Interviewer: The target is mitochondrial inner membrane protease subunit 2, from Pentapetalae.

Target sequence: MARSNWLPFQLTHFQANLDMGTRNFLWDVAKKSFTFGLITFTISDYASILPVRGASMSPTFNPGTNTTFGSRTDDMVLVEKFCLTNYKFSHGDVVVFSSPSNYKERQIKRIIGLPGDWIGGPYSYDVVKVPKGHCWVEGDNSAFSLDSRSFGPVPLGLVRGRVTHIVWPPQRVGEVNRMVPQGRLSPN

Starting minibinder: DDDDDDDDEFIEIALIFLHYVKFKHAKEQGVFTDEMKEILEEILEYVKENLPEYYEYFKKLIKEVLQ

A model of the two together, with the target as the first chain:
Amino acid sequence: MARSNWLPFQLTHFQANLDMGTRNFLWDVAKKSFTFGLITFTISDYASILPVRGASMSPTFNPGTNTTFGSRTDDMVLVEKFCLTNYKFSHGDVVVFSSPSNYKERQIKRIIGLPGDWIGGPYSYDVVKVPKGHCWVEGDNSAFSLDSRSFGPVPLGLVRGRVTHIVWPPQRVGEVNRMVPQGRLSPN
Amino acid sequence: DDDDDDDDEFIEIALIFLHYVKFKHAKEQGVFTDEMKEILEEILEYVKENLPEYYEYFKKLIKEVLQ
């Protein structure tokens, strides 16, 4: 039987009697506790931090990358999982989902269409309706993106979270904006 | 030229964002506690002392939760 619910109470009581240097020590211990076991537990409950691989979402992520040459690292993003309680998404949300063609592979793409939307084809009168329980996803870098234009709508049950922020590298820290290119949605 | 400093900074930023997301959600659900408020205030003090280049950014995010 784990008594983990008493540890925060003990730490709070201790902190009332400690100086700033000791608080930094306790904060450092908390970071180390999250590196292996506690971070995995916390991440699986409500959020994850993941690298964005490849160029399919450039320039939103990994701008100027079609190269792995040199020392640049992939953007790291915050993925919130609260959206999975009701699957309420907005147009332009960026989501992580399991690949329809390979369940072990995760992809990051932008929601362009939601259930009931009409997505424009090569011509405006040639459209596809997004089925119930599905979304239509596209990479921001269409030339380098394998997405719904190739594999069709994605079942919402494959969505694993919504990307909200870039958290690393420091120069790129910020909120990810909702954006839908003009002309992709037909009015109903 | 110590890569450990970059790893520590990343871990700190990651932890701050994870707490922010959790407590923002708690505020939206109407279950935001005084303990959560104290934790966010301690995080902001930590950022001010240890991550000053991020202070104005996190102050903006955290103040919206605290109001």

Designer: Every structure and binding effect here is computed, not measured.

Interviewer: The first round replaces Y with L at binder position 54, where tyrosine packs on target P170. Is predicted binding enhanced?

Designer: Yes, enhanced, so this becomes the parent sequence. The binder shifts, with L54 meeting target V173 and binder I13 reaching P170. The smaller side chain probably lets both settle on this nonpolar patch.

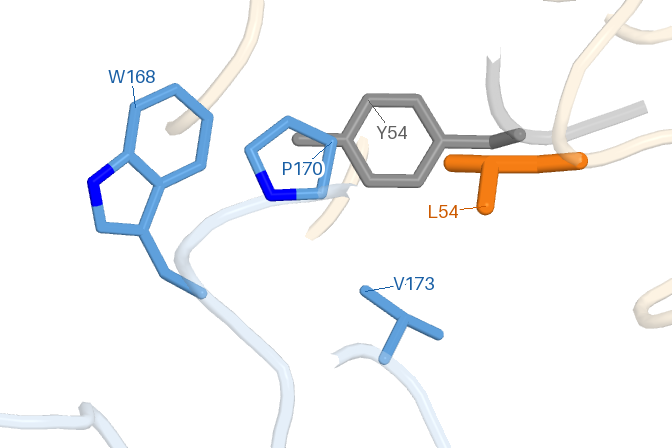
Y to L at position 54 near target W168, P170 and V173, with the old side chain gray, the new orange and target residues blue. These views use one predicted model apiece and draw its polar contacts as dashes; only those that persist from model to model count as bonds in the text.

Interviewer: Next come E to W at position 9, which rests on target W168, and I to A at position 39, which has no steady target contact. I can only afford predicted improvements. Does this qualify?

Designer: It doesn't; modelled binding goes down. W9 touches target W168 and P170, but binder L18 loses target I43. Either replacement could be responsible.

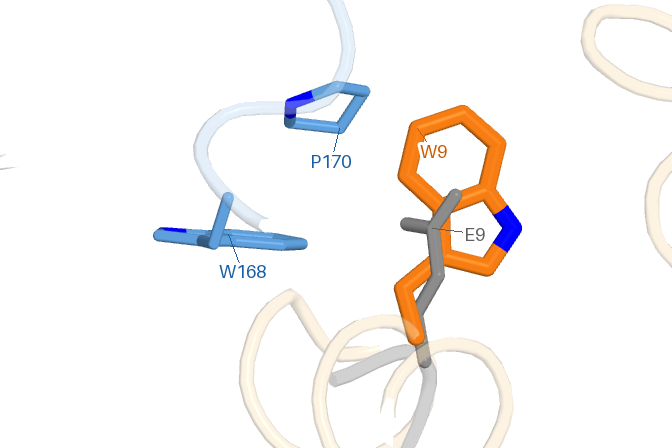
E to W at position 9 near target W168 and P170, with the parent overlaid on the new pose.

Interviewer: Take I to F at position 13, E to K at 35 and E to I at 42. Only I13 contacts the target, at V167, W168 and P170. Is this a predicted downgrade?

Designer: Yes, a large one, with no reliable placement of the binder. Phenylalanine may crowd that patch, though its effect isn't isolated.

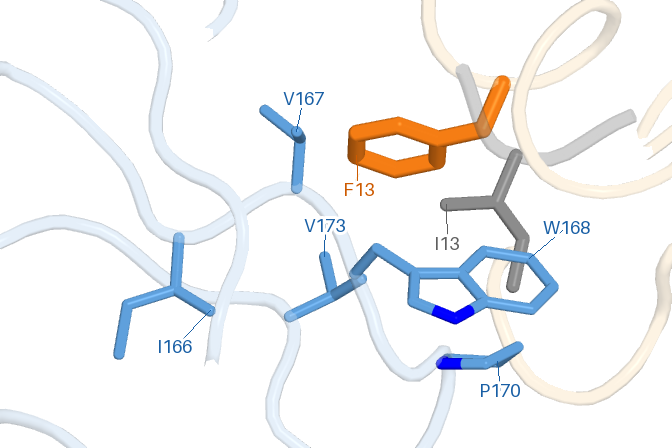
I to F at position 13 near target V167, W168 and P170.

Interviewer: Now L to K at position 18, L to M at 54 and Y to F at 57. L18 touches target I43 and I49, L54 touches V173, and Y57 lies on V173 and G174, hydrogen-bonding to E175's backbone. Does predicted binding improve?

Designer: No, it falls sharply, and no convincing pose emerges. Putting a charge against isoleucines and removing tyrosine's hydroxyl are both plausible causes.

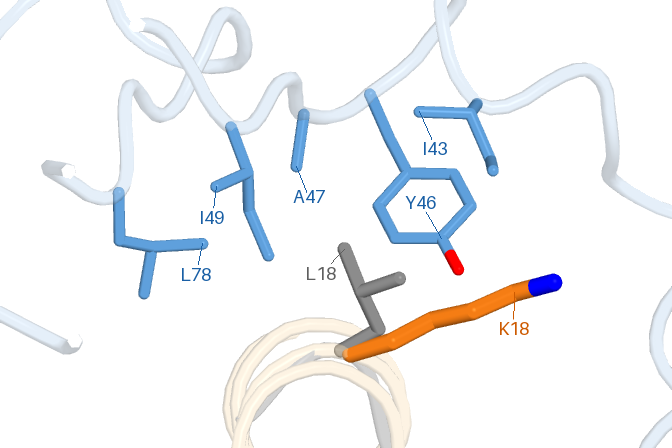
L to K at position 18, overlaid on the parent's pose near target I43 and I49.

Interviewer: Does Y to Q at position 20 make the cut? That tyrosine only grazes target H165.

Designer: It doesn't; predicted binding drops steeply, leaving the pose uncertain. So faint a contact doesn't explain this. Perhaps the ring supports the binder's own fold.

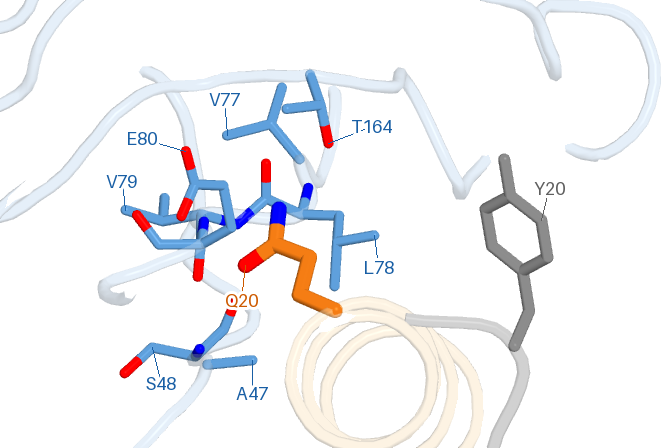
Y to Q at position 20, overlaid on the parent's pose near target L78, E80 and T164.

Interviewer: Binder E42 has no stable target contact. Is E to K at position 42 a step down?

Designer: No, essentially a lateral move in the prediction, and the parent sequence stays. Lysine finds no partner either, which may be why reversing the charge matters little.

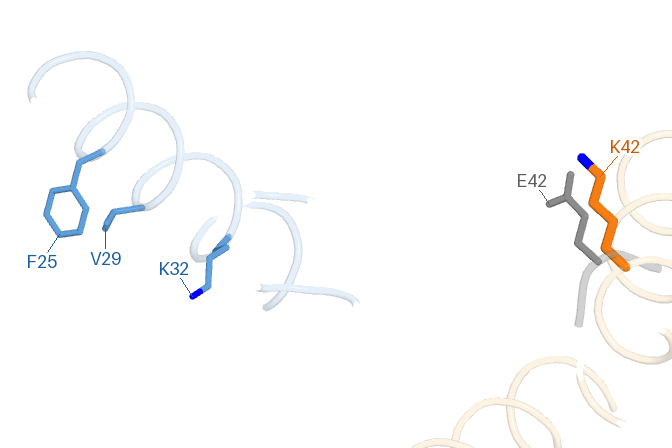
E to K at position 42 near target F25, V29 and K32.

Interviewer: Binder F10 sits against target I49, M76 and W168. Does F to M at position 10 strengthen modelled binding?

Designer: No, it's essentially unaltered, so F10 stays. Methionine keeps only W168 as the pose shifts, suggesting another nonpolar side chain can suffice here.

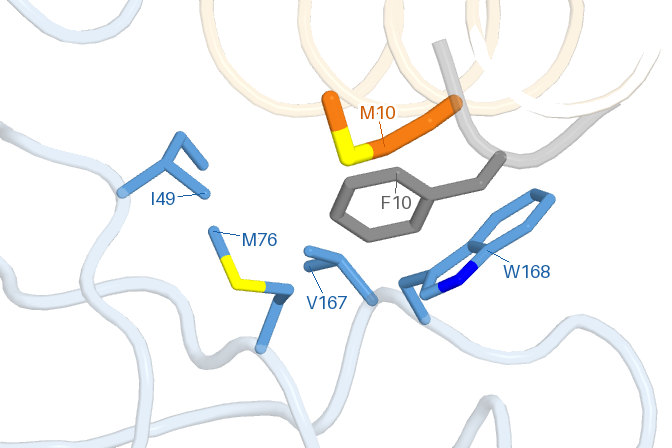
F to M at position 10 near target I49, M76 and W168.

Interviewer: Does Y to D at position 57 earn a place? Tyrosine covers target V173 and G174 and bonds to E175's backbone.

Designer: It doesn't; predicted binding declines. Aspartate just brushes V173, and binder L18 loses target I43. It is probably too short to provide tyrosine's packing and hydrogen bond along this target loop.

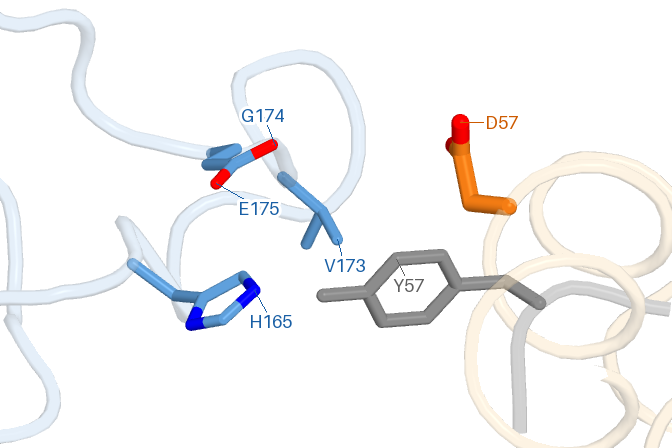
Y to D at position 57 near target V173, G174 and E175.

Interviewer: Consider D to E at position 6, which touches target W168, with L to S at 15, which has no lasting contact in the parent sequence. A downgrade?

Designer: No, a predicted upgrade, and both carry forward. E6 still touches W168, while S15 skims target T35. The pose moves, but these contacts don't explain the gain or single out either replacement.

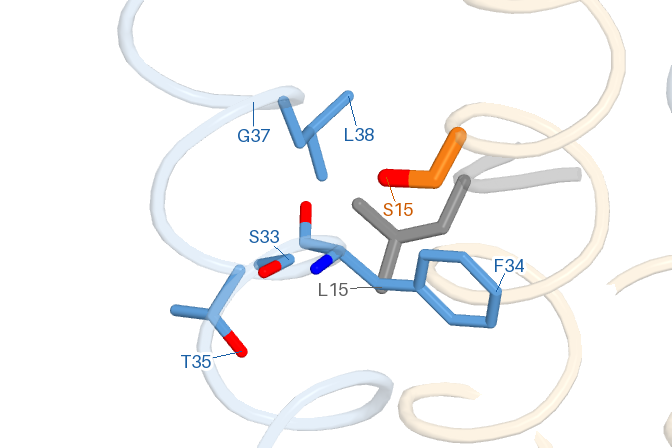
L to S at position 15 near target F34, T35 and L38.

Interviewer: L to Y at position 54 restores the original residue where leucine packs on target V173. Is predicted binding enhanced?

Designer: No, greatly diminished. Tyrosine returns to target P170, and binder I13 loses both V167 and P170. This mirrors the first round and suggests the ring displaces I13.

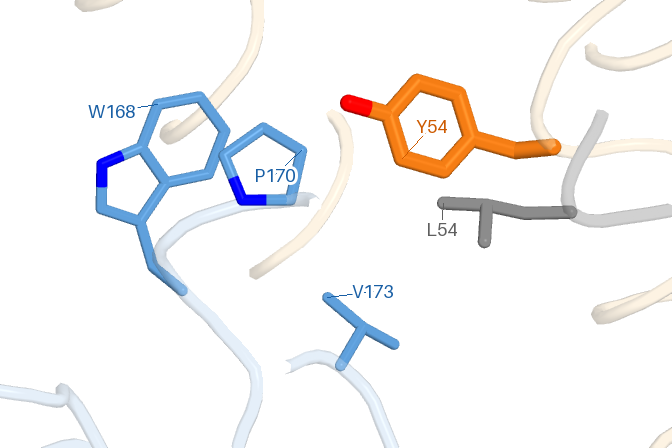
L to Y at position 54 near target W168, P170 and V173.

Interviewer: Is E to Q at position 53, which lacks a steady target contact, worth paying for?

Designer: It isn't; computed binding is flat, so E53 remains. Glutamine makes no contact either. Binder E64 moves away from the like-charged target E175, without apparent benefit.

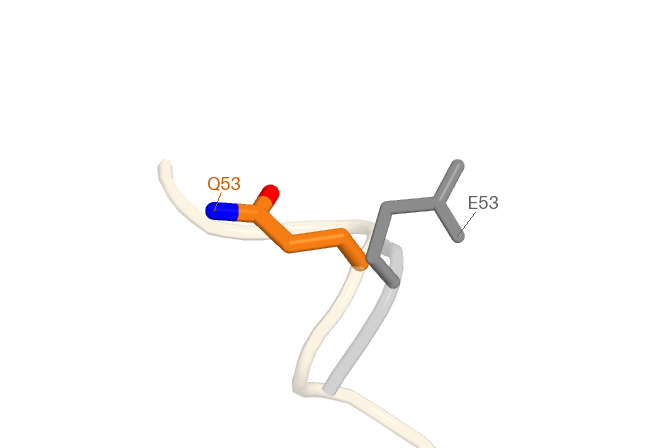
E to Q at position 53, with no target residue close enough to draw.

Interviewer: This round has D to L at position 7, V to I at 21 and V to T at 31. D7 forms a salt bridge with target R72, V21 touches target Y46, and V31 has no regular contact. Is it a setback?

Designer: No, a predicted upgrade, and all three enter the parent sequence. The salt bridge goes, but I21 spans target Y46, L78 and E80, and the binder's own Y46 meets target F9. Isoleucine's extra carbon plausibly fills space, though the credit can't be separated.

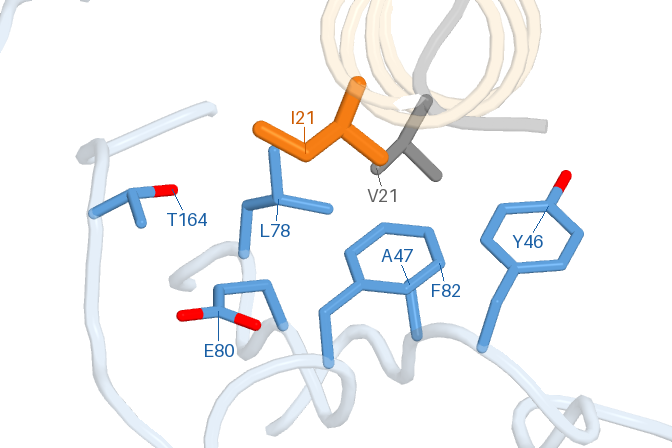
V to I at position 21 near target Y46, L78 and E80.

Interviewer: What about I to L at position 16, I to T at 21 and Y to N at 57? I16 has no steady contact, I21 has those three, and Y57 holds target V173 through E175. Does modelled binding rise?

Designer: No, it falls markedly. T21 retains only target Y46, N57 hydrogen-bonds to V173's backbone, and binder Y46 leaves target F9. Lost packing probably outweighs new contacts, including a salt bridge from binder D8 to target K32.

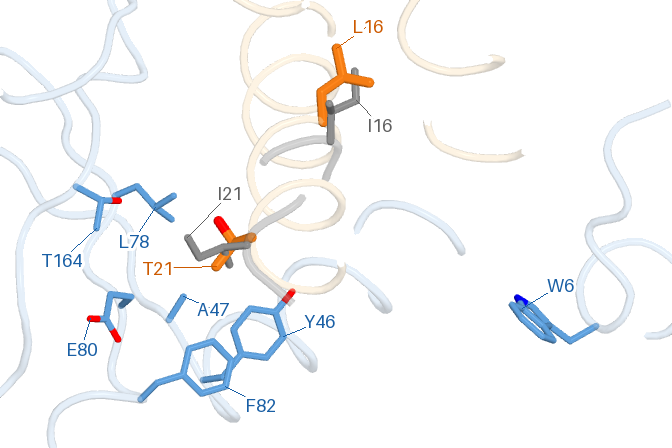
I to T at position 21 and I to L at 16, near target Y46, L78 and E80.

Interviewer: Would F to Y at position 10 with F to M at 17 qualify? F10 touches target I49, M76 and W168, and F17 touches L78, H165, V167 and V173.

Designer: It wouldn't; predicted binding goes down. Y10 keeps its partners, but M17 misses V173. Binder L18 gains target L78, while binder Y46 loses target F9. The ring at 17 may bridge this surface better, though the added hydroxyl at 10 could also cost something.

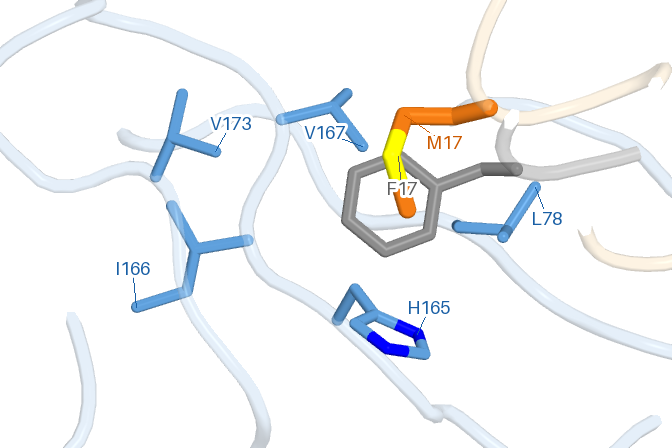
F to M at position 17 near target L78, H165, V167 and V173.

Interviewer: Take L to Q at position 7, which has no steady contact, and A to Y at 14, which lightly touches target I49. Is that a downgrade?

Designer: Yes, a large predicted one. Y14 reaches target I39, I43 and I49, but binder L18 loses I49 and binder Y46 loses target F9. The bulky ring may wedge the surfaces apart, although Q7 isn't ruled out.

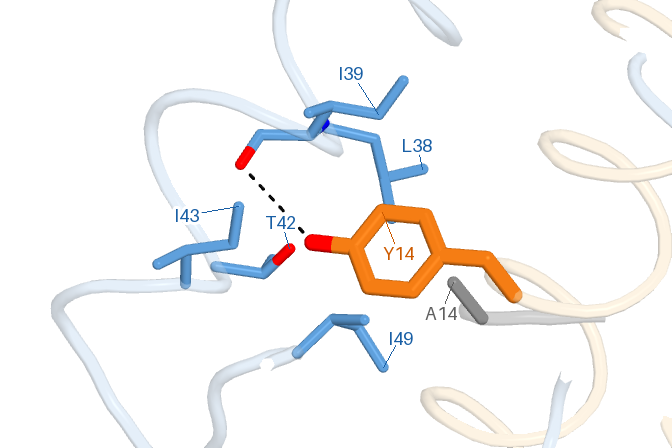
A to Y at position 14 near target I39, I43 and I49.

Interviewer: Which design comes out best?

Designer: The parent sequence carrying E6, L7, S15, I21, T31 and L54, with a confidently modelled interface and far better predicted binding than the start.

Final sequence: DDDDDELDEFIEIASIFLHYIKFKHAKEQGTFTDEMKEILEEILEYVKENLPELYEYFKKLIKEVLQ

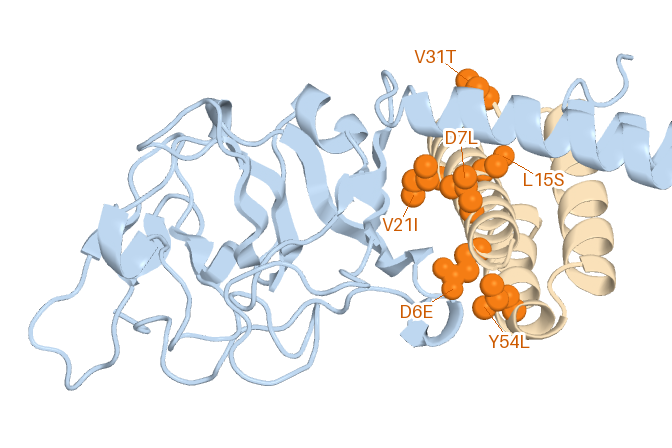
The final complex, target pale blue and binder pale orange, with side chains that differ from the start as orange spheres.

Interviewer: What does this target want from a binder?

Designer: The predictions favor a largely nonpolar first helix lying against the target's strands. Binder F10 and I13 pack around target W168, F17 bridges L78 and V173, L18 covers A47 and I49, and I21 reaches Y46 and L78. Position 10 tolerates methionine. On the binder's third helix, they favor leucine at 54 against target V173, and tyrosine at 57 for packing and a backbone hydrogen bond.

Single replacements argue against tyrosine at 54, aspartate at 57 and glutamine at 20. Combined ones warn, less certainly, against extra bulk at 13 or 14, charge at 18, methionine at 17 and a small polar residue at 21. Changing the charge at 42 or 53 brings no predicted gain.